User: A lone tryptophan marks this site on a SnoaL-like protein from Mucilaginibacter. What suits the surface around it?

Target: MTTQEIADKFVQHLQAGKFMDAIDDFYADDIVSHEMPGIPNERTEGKAAVRNKSAEWEASVQSINSAEVSDAQVAGNFFSISLKMDVTFKERGQMNIEEIAVYEVKNDKIVSDRFFYSMDM

Starting minibinder: SEEEEARRQFRETRAMMERYMRAQENGEDLDEIYAEFGGVSYRDLMLMMMYLRKKYPDVVREEEEAAERQ

Predicted starting complex, target first:
Amino acid sequence: MTTQEIADKFVQHLQAGKFMDAIDDFYADDIVSHEMPGIPNERTEGKAAVRNKSAEWEASVQSINSAEVSDAQVAGNFFSISLKMDVTFKERGQMNIEEIAVYEVKNDKIVSDRFFYSMDM
Amino acid sequence: SEEEEARRQFRETRAMMERYMRAQENGEDLDEIYAEFGGVSYRDLMLMMMYLRKKYPDVVREEEEAAERQ
């Protein structure tokens, strides 16, 4: 499969709200997930660990009030998306999340992801 | 009020971010901090702070100014 084909299918899962299935179907077993450089716990290694963090995030959510996942933009073996979510957490209230994610593809699997958001704190 | 809730959210978020920063500085197991917080990552806390700065800039400014005096 091409990177474009992988990206389109992955994005379709996200747009359908199938976040855990997207990890199960598209993430490589040895994926490395990256947050912004220099933050605590910025790096997560392995599909099982990434899946566990996603499951814990889902457990903290009371409702996803809206979600917008862009179509992919592809360059070589990378693709990017933008994500906008309005989420109510069980214990932290409502917030809006806005970010760009970049994914790296090898052997028909996502082998790395990285998330970008404004650091203007 | 909405402003009182935003202030509480800011203080809680700041405290959790400080706990993560101290844990990293002290060489603690950051996965244990993550579990202690019920699956709230430092990234989630940063996104919350960005949200609060955008939506409640006066609350955030007041809280940051108060912290600087201490």

Model: Mutating the binder offers clues, though every structure and binding outcome here is computed, with nothing measured. Each mutant is built on the best design so far, the baseline.

User: The starting binder has no reliable placement, so no contacts are known. Gain, loss or no change from Q9E, L30Q and R43F?

Model: No change is predicted. The binder remains unsettled, and the baseline stays.

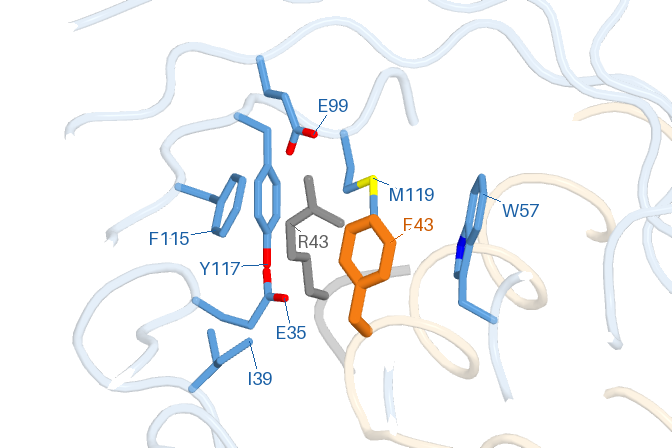
R43F near target Glu35, Glu99 and Tyr117, with the old side chain gray, the new one orange and the target blue. In every panel, a dashed line is a polar contact in that particular model; some don't hold up in repeat predictions, and the text doesn't count them.

User: How do M16D, Y34F and M50Q, across all three helices, alter recognition?

Model: Predicted recognition improves greatly, making this the baseline. Asp16 forms a salt bridge with target Arg92, Phe34 rests against target Lys53 and Glu56, and Gln50 hydrogen-bonds to the target's Ser118 backbone. The polar pairings may fix the orientation, but no mutation earns individual credit.

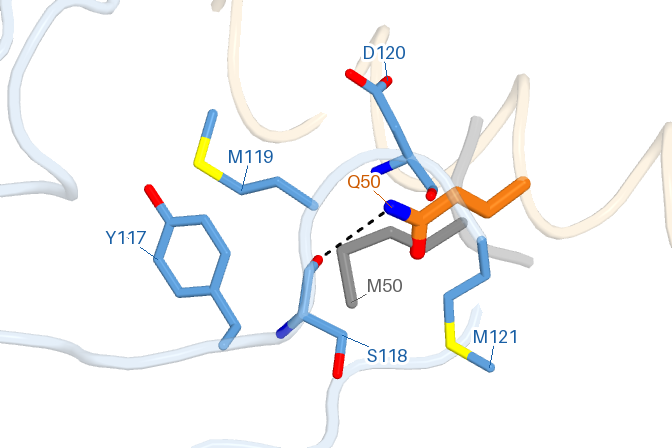
M50Q beside target Ser118 and Asp120.

User: Binder Ala35 grazes target Glu56. Arg43 pairs with target Glu35 and Glu99 and leans on Tyr117, while Tyr51 covers target Gln94 to Asn96. Would A35I, R43W and Y51Q hurt the grip?

Model: Yes, predicted binding weakens sharply and no reliable placement remains. Tryptophan cannot balance the glutamates' charge, one plausible cause.

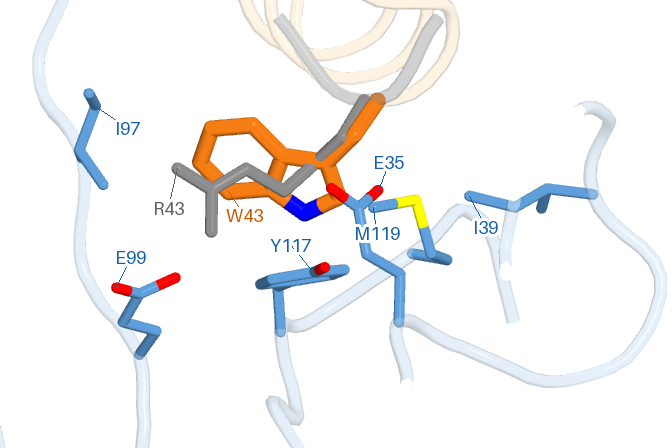
R43W near target Glu35, Glu99 and Tyr117.

User: Gain, loss or no change from R43W with F37P and M46D? Binder Phe37 brushes target Arg92, and Met46 meets target Tyr117 and Met119.

Model: A large predicted loss, with the binder unsettled. Besides the missing arginine, proline may distort helix 2, and aspartate puts charge against greasy side chains.

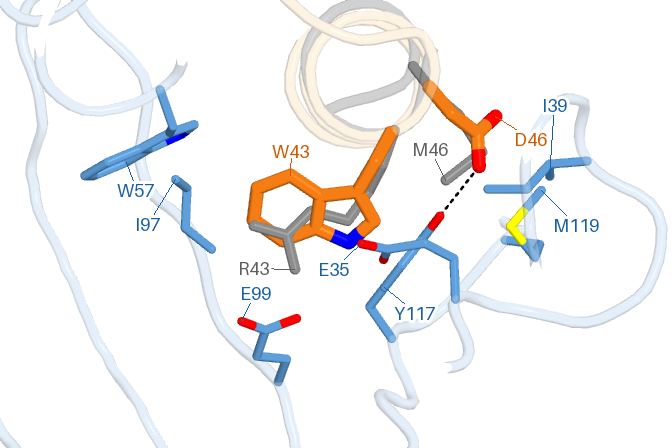
R43W and M46D near target Glu99, Tyr117 and Met119.

User: Binder Tyr51 also hydrogen-bonds to target Gln94. How does Y51A alone alter recognition?

Model: Predicted recognition worsens. Ala51 makes no lasting contact, and binder Val40 leaves target Phe89, despite new contacts with target Trp57 and Ser60. The ring probably helps seat helix 3 in this baseline.

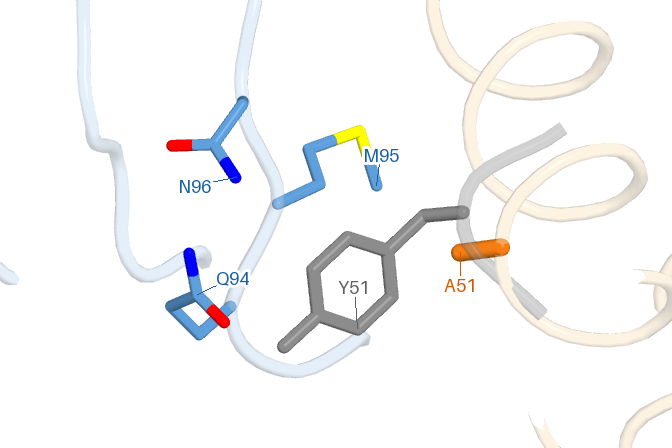
Y51A beside target Gln94, Met95 and Asn96.

User: Binder Tyr42 touches target Ile39 and Pro40, and Met48 touches target Phe89, Arg92 and Met95. Would Y42V and M48Y, with R43H at the glutamates, hurt the grip?

Model: Yes, severely in the prediction, leaving no dependable arrangement. Histidine is shorter than arginine and mostly neutral, valine covers less surface, and tyrosine may crowd position 48.

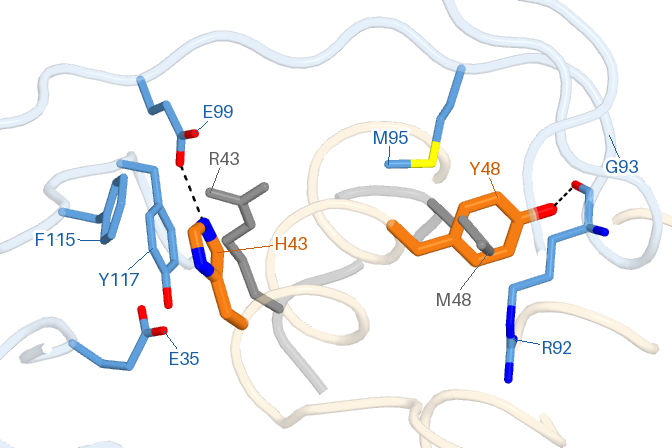
R43H and M48Y near target Glu35, Glu99 and Met95.

User: Gain, loss or no change from F34Y, M48P and Q50L? The old residues meet target Lys53, Met95 and Ser118, respectively.

Model: A large predicted loss, with placement uncertain. Proline may kink helix 3, and leucine cannot supply glutamine's side-chain hydrogen bond.

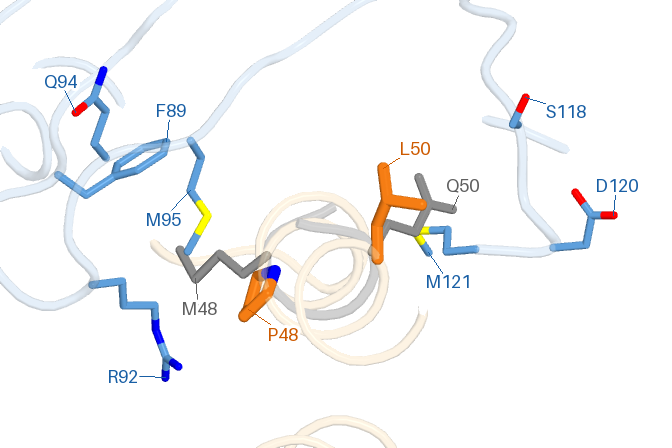
Q50L and M48P near target Ser118 and Phe89.

User: How does M48L alone, against target Phe89, Arg92 and Met95, alter recognition?

Model: Predicted recognition improves, giving a new baseline. Leu48 keeps those partners and adds target Gly93 and Gln94. Its compact, branched shape probably fits better than flexible methionine.

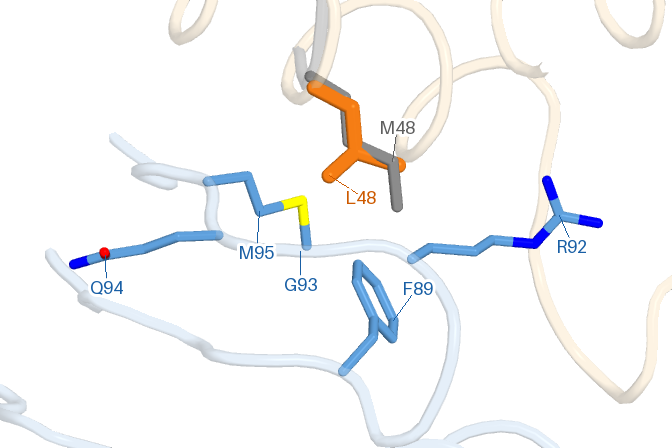
M48L among target Phe89, Arg92 and Met95.

User: Binder Gln9 skims target Arg92 and Gly93, and Leu47 touches target Met95 and Ile97. Would Q9R and L47V, with L48Y beside target Phe89, hurt the grip?

Model: Yes, predicted binding falls steeply. Arg9 stays marginal, Val47 keeps only target Ile97, and Tyr48 only Met95. Binder Tyr51 also loses its hydrogen bond, suggesting that helix 3 sits less snugly.

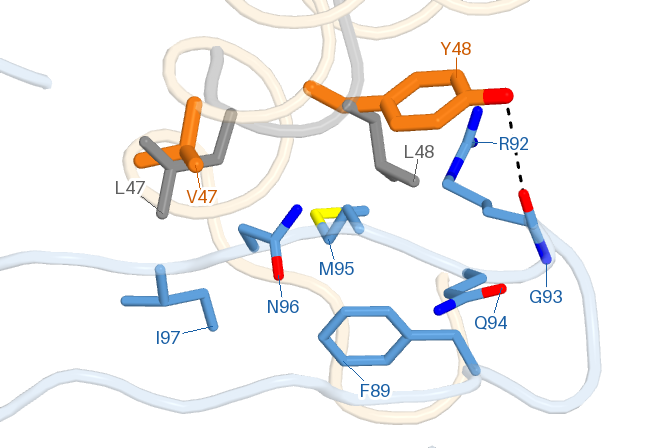
L48Y and L47V near target Met95 and Ile97.

User: Binder Glu12, in helix 1, only brushes target Glu91 and Arg92. Gain, loss or no change from E12I?

Model: A large predicted loss, and the binder no longer settles. Such faint contacts do not explain it.

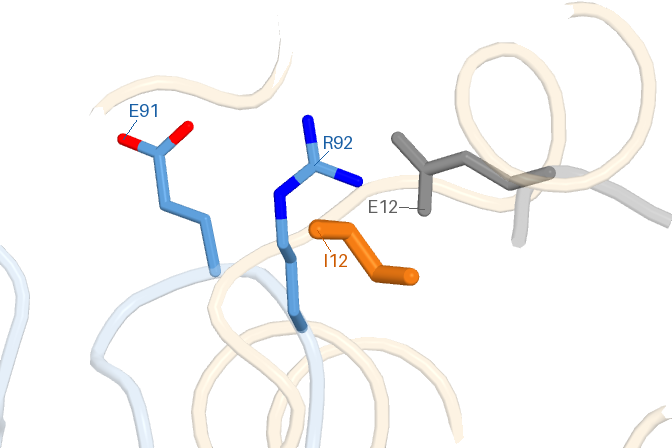
E12I laid onto the baseline's pose, near target Glu91 and Arg92.

User: Binder Asp31 hydrogen-bonds to target Asn41 and pairs with Lys53. How does D31Q alter recognition, with L47A and Y51A trimming the side chains over target Met95?

Model: Predicted recognition is about unchanged, so the baseline stays. Gln31 keeps the hydrogen bond without the salt bridge, and both alanines touch target Met95. New bonds to target Gly38 and Ser60 may compensate, so the need for Tyr51 seems to depend on context.

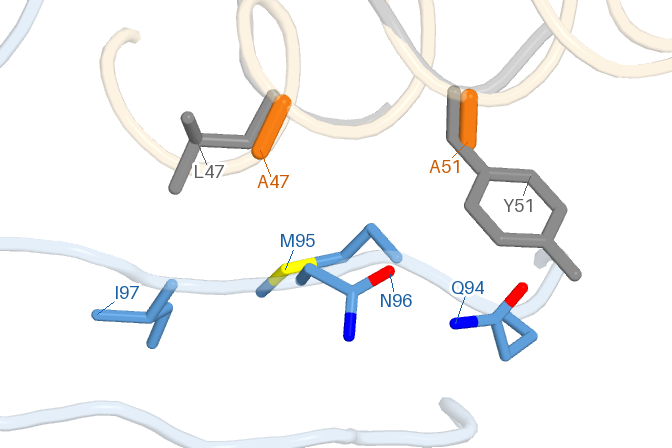
Y51A and L47A beside target Gln94 to Ile97.

User: Binder Asp44 hydrogen-bonds to the tryptophan, target Trp57. Gln50 bonds to the target backbone at Ser118 and Asp120, and Arg53 touches target Met121. Would D44F, Q50R and R53K hurt the grip?

Model: Yes, predicted binding drops heavily, with no trustworthy placement. Phenylalanine cannot accept tryptophan's hydrogen bond, and arginine may be too long at position 50.

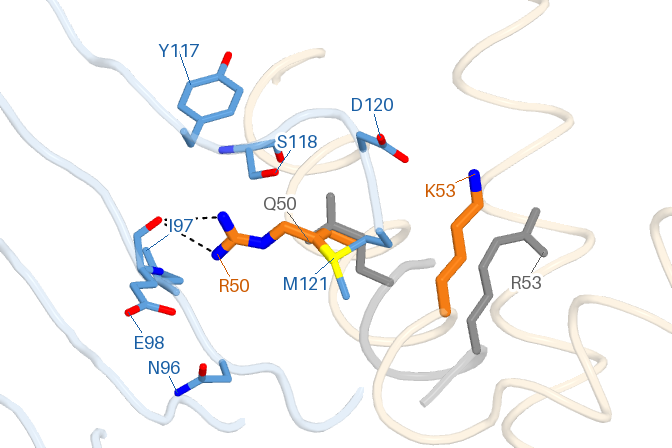
Q50R and R53K near target Ser118, Asp120 and Met121.

User: Gain, loss or no change from Q9N, M46I and L47F? Binder Gln9 skims target Arg92, Met46 meets target Met119 and Met121, and Leu47 meets target Met95 and Ile97.

Model: A predicted gain, and all three enter the baseline. Asn9 and Ile46 keep their partners, while Phe47 also reaches target Asn96 and Tyr117. The broader ring may fill this surface better, though its effect is not isolated.

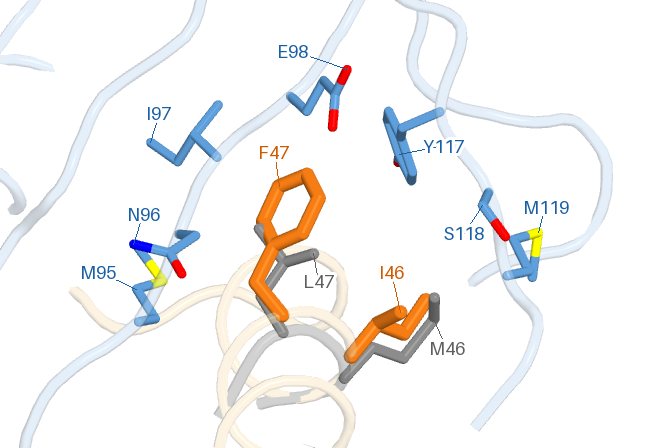
L47F and M46I near target Met95, Ile97, Tyr117 and Met119.

User: How do D31E, F37L and V40P alter recognition? Binder Asp31 holds target Asn41 and Lys53, Phe37 grazes target Arg92, and loop residue Val40 touches target Phe89 and Arg92.

Model: Predicted recognition worsens. Glu31 loses both polar bonds, perhaps through its extra length, and Pro40 leaves target Phe89. A new bond from Leu37's backbone to target Arg92 apparently cannot compensate.

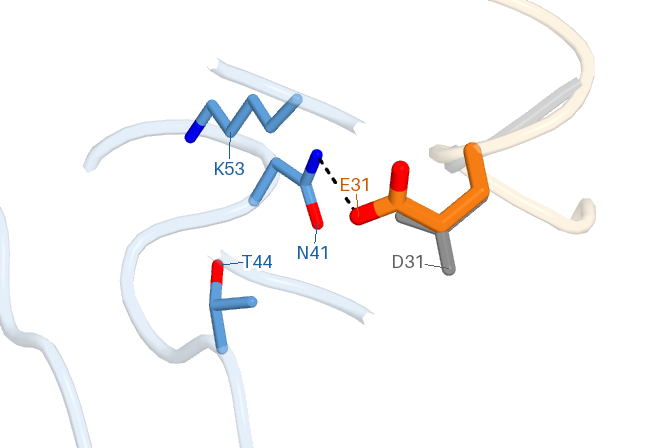
D31E near target Asn41, Thr44 and Lys53.

User: Would Y51F hurt the grip, given binder Tyr51's hydrogen bond to target Gln94?

Model: No, predicted binding holds steady, and the baseline keeps tyrosine. Phe51 loses that bond but still covers target Gln94 and Met95, so the hydroxyl seems dispensable.

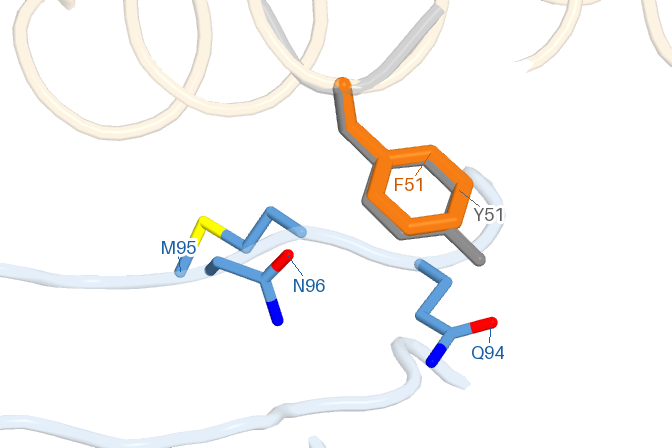
Y51F beside target Gln94, Met95 and Asn96.

User: Gain, loss or no change from E12L, Y20P and R43F? The old residues lie by target Arg92, Pro40 and the glutamate pair, respectively.

Model: A large predicted loss. Leu12 touches target Arg92 and Pro20 keeps target Pro40, but Phe43 retains only target Tyr117. Lost salt bridges and proline's strain on helix 1 are plausible causes.

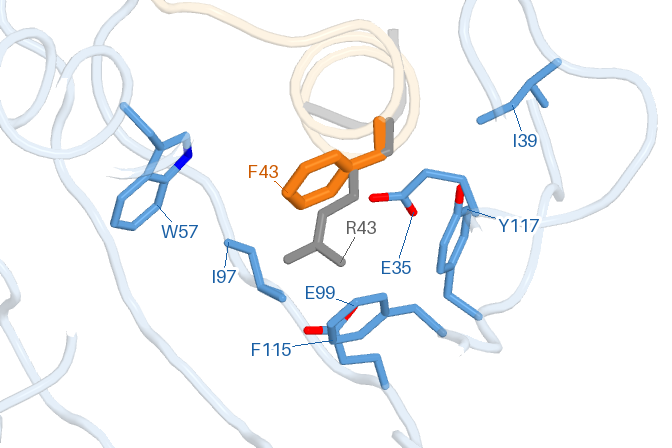
R43F near target Glu35, Glu99 and Tyr117.

User: Binder Met17 touches target Met121, and Leu48 touches target Phe89, Arg92 and Met95. How do M17V and L48M, with R43F again, alter recognition?

Model: Predicted recognition worsens greatly. Val17 hardly reaches target Met121, Met48 keeps leucine's partners, and Phe43 again lacks the salt bridges, a likely contributor.

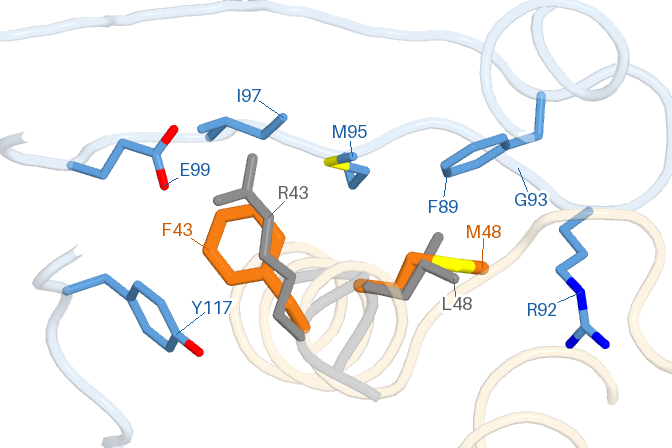
L48M and R43F near target Met95, Glu99 and Tyr117.

User: Which design is best overall, and what does this target want?

Model: The best carries Q9N, M16D, Y34F, M46I, L47F, M48L and M50Q, and is predicted to bind far better than the start, with a confident interface.

Final binder: SEEEEARRNFRETRADMERYMRAQENGEDLDEIFAEFGGVSYRDLIFLMQYLRKKYPDVVREEEEAAERQ

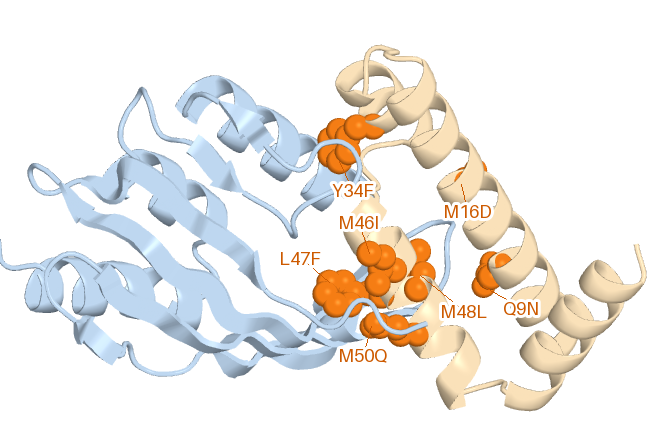
The final complex, with the target pale blue, the binder pale orange and the mutated side chains as orange spheres.

The predictions favor a hydrophobic face on binder helix 3: Ile46 against the target's terminal methionines, Phe47 over its Met95 and Ile97, compact Leu48 by its Phe89, and either Tyr or Phe at 51. Binder Tyr20 and Tyr42 cover target Pro40, and Phe34 rests on the target's Lys53 and Glu56.

They also favor matched polar partners: binder Arg43 for target Glu35 and Glu99, Asp44 for target Trp57, Asp16 for target Arg92, Asp31 for target Asn41 and Lys53, and Gln50 for the target's tail backbone.

They argue against losing Arg43, putting proline in helices or placing tyrosine at 48, although those mutations always come with others. Isoleucine at 12 is disfavored even on its own.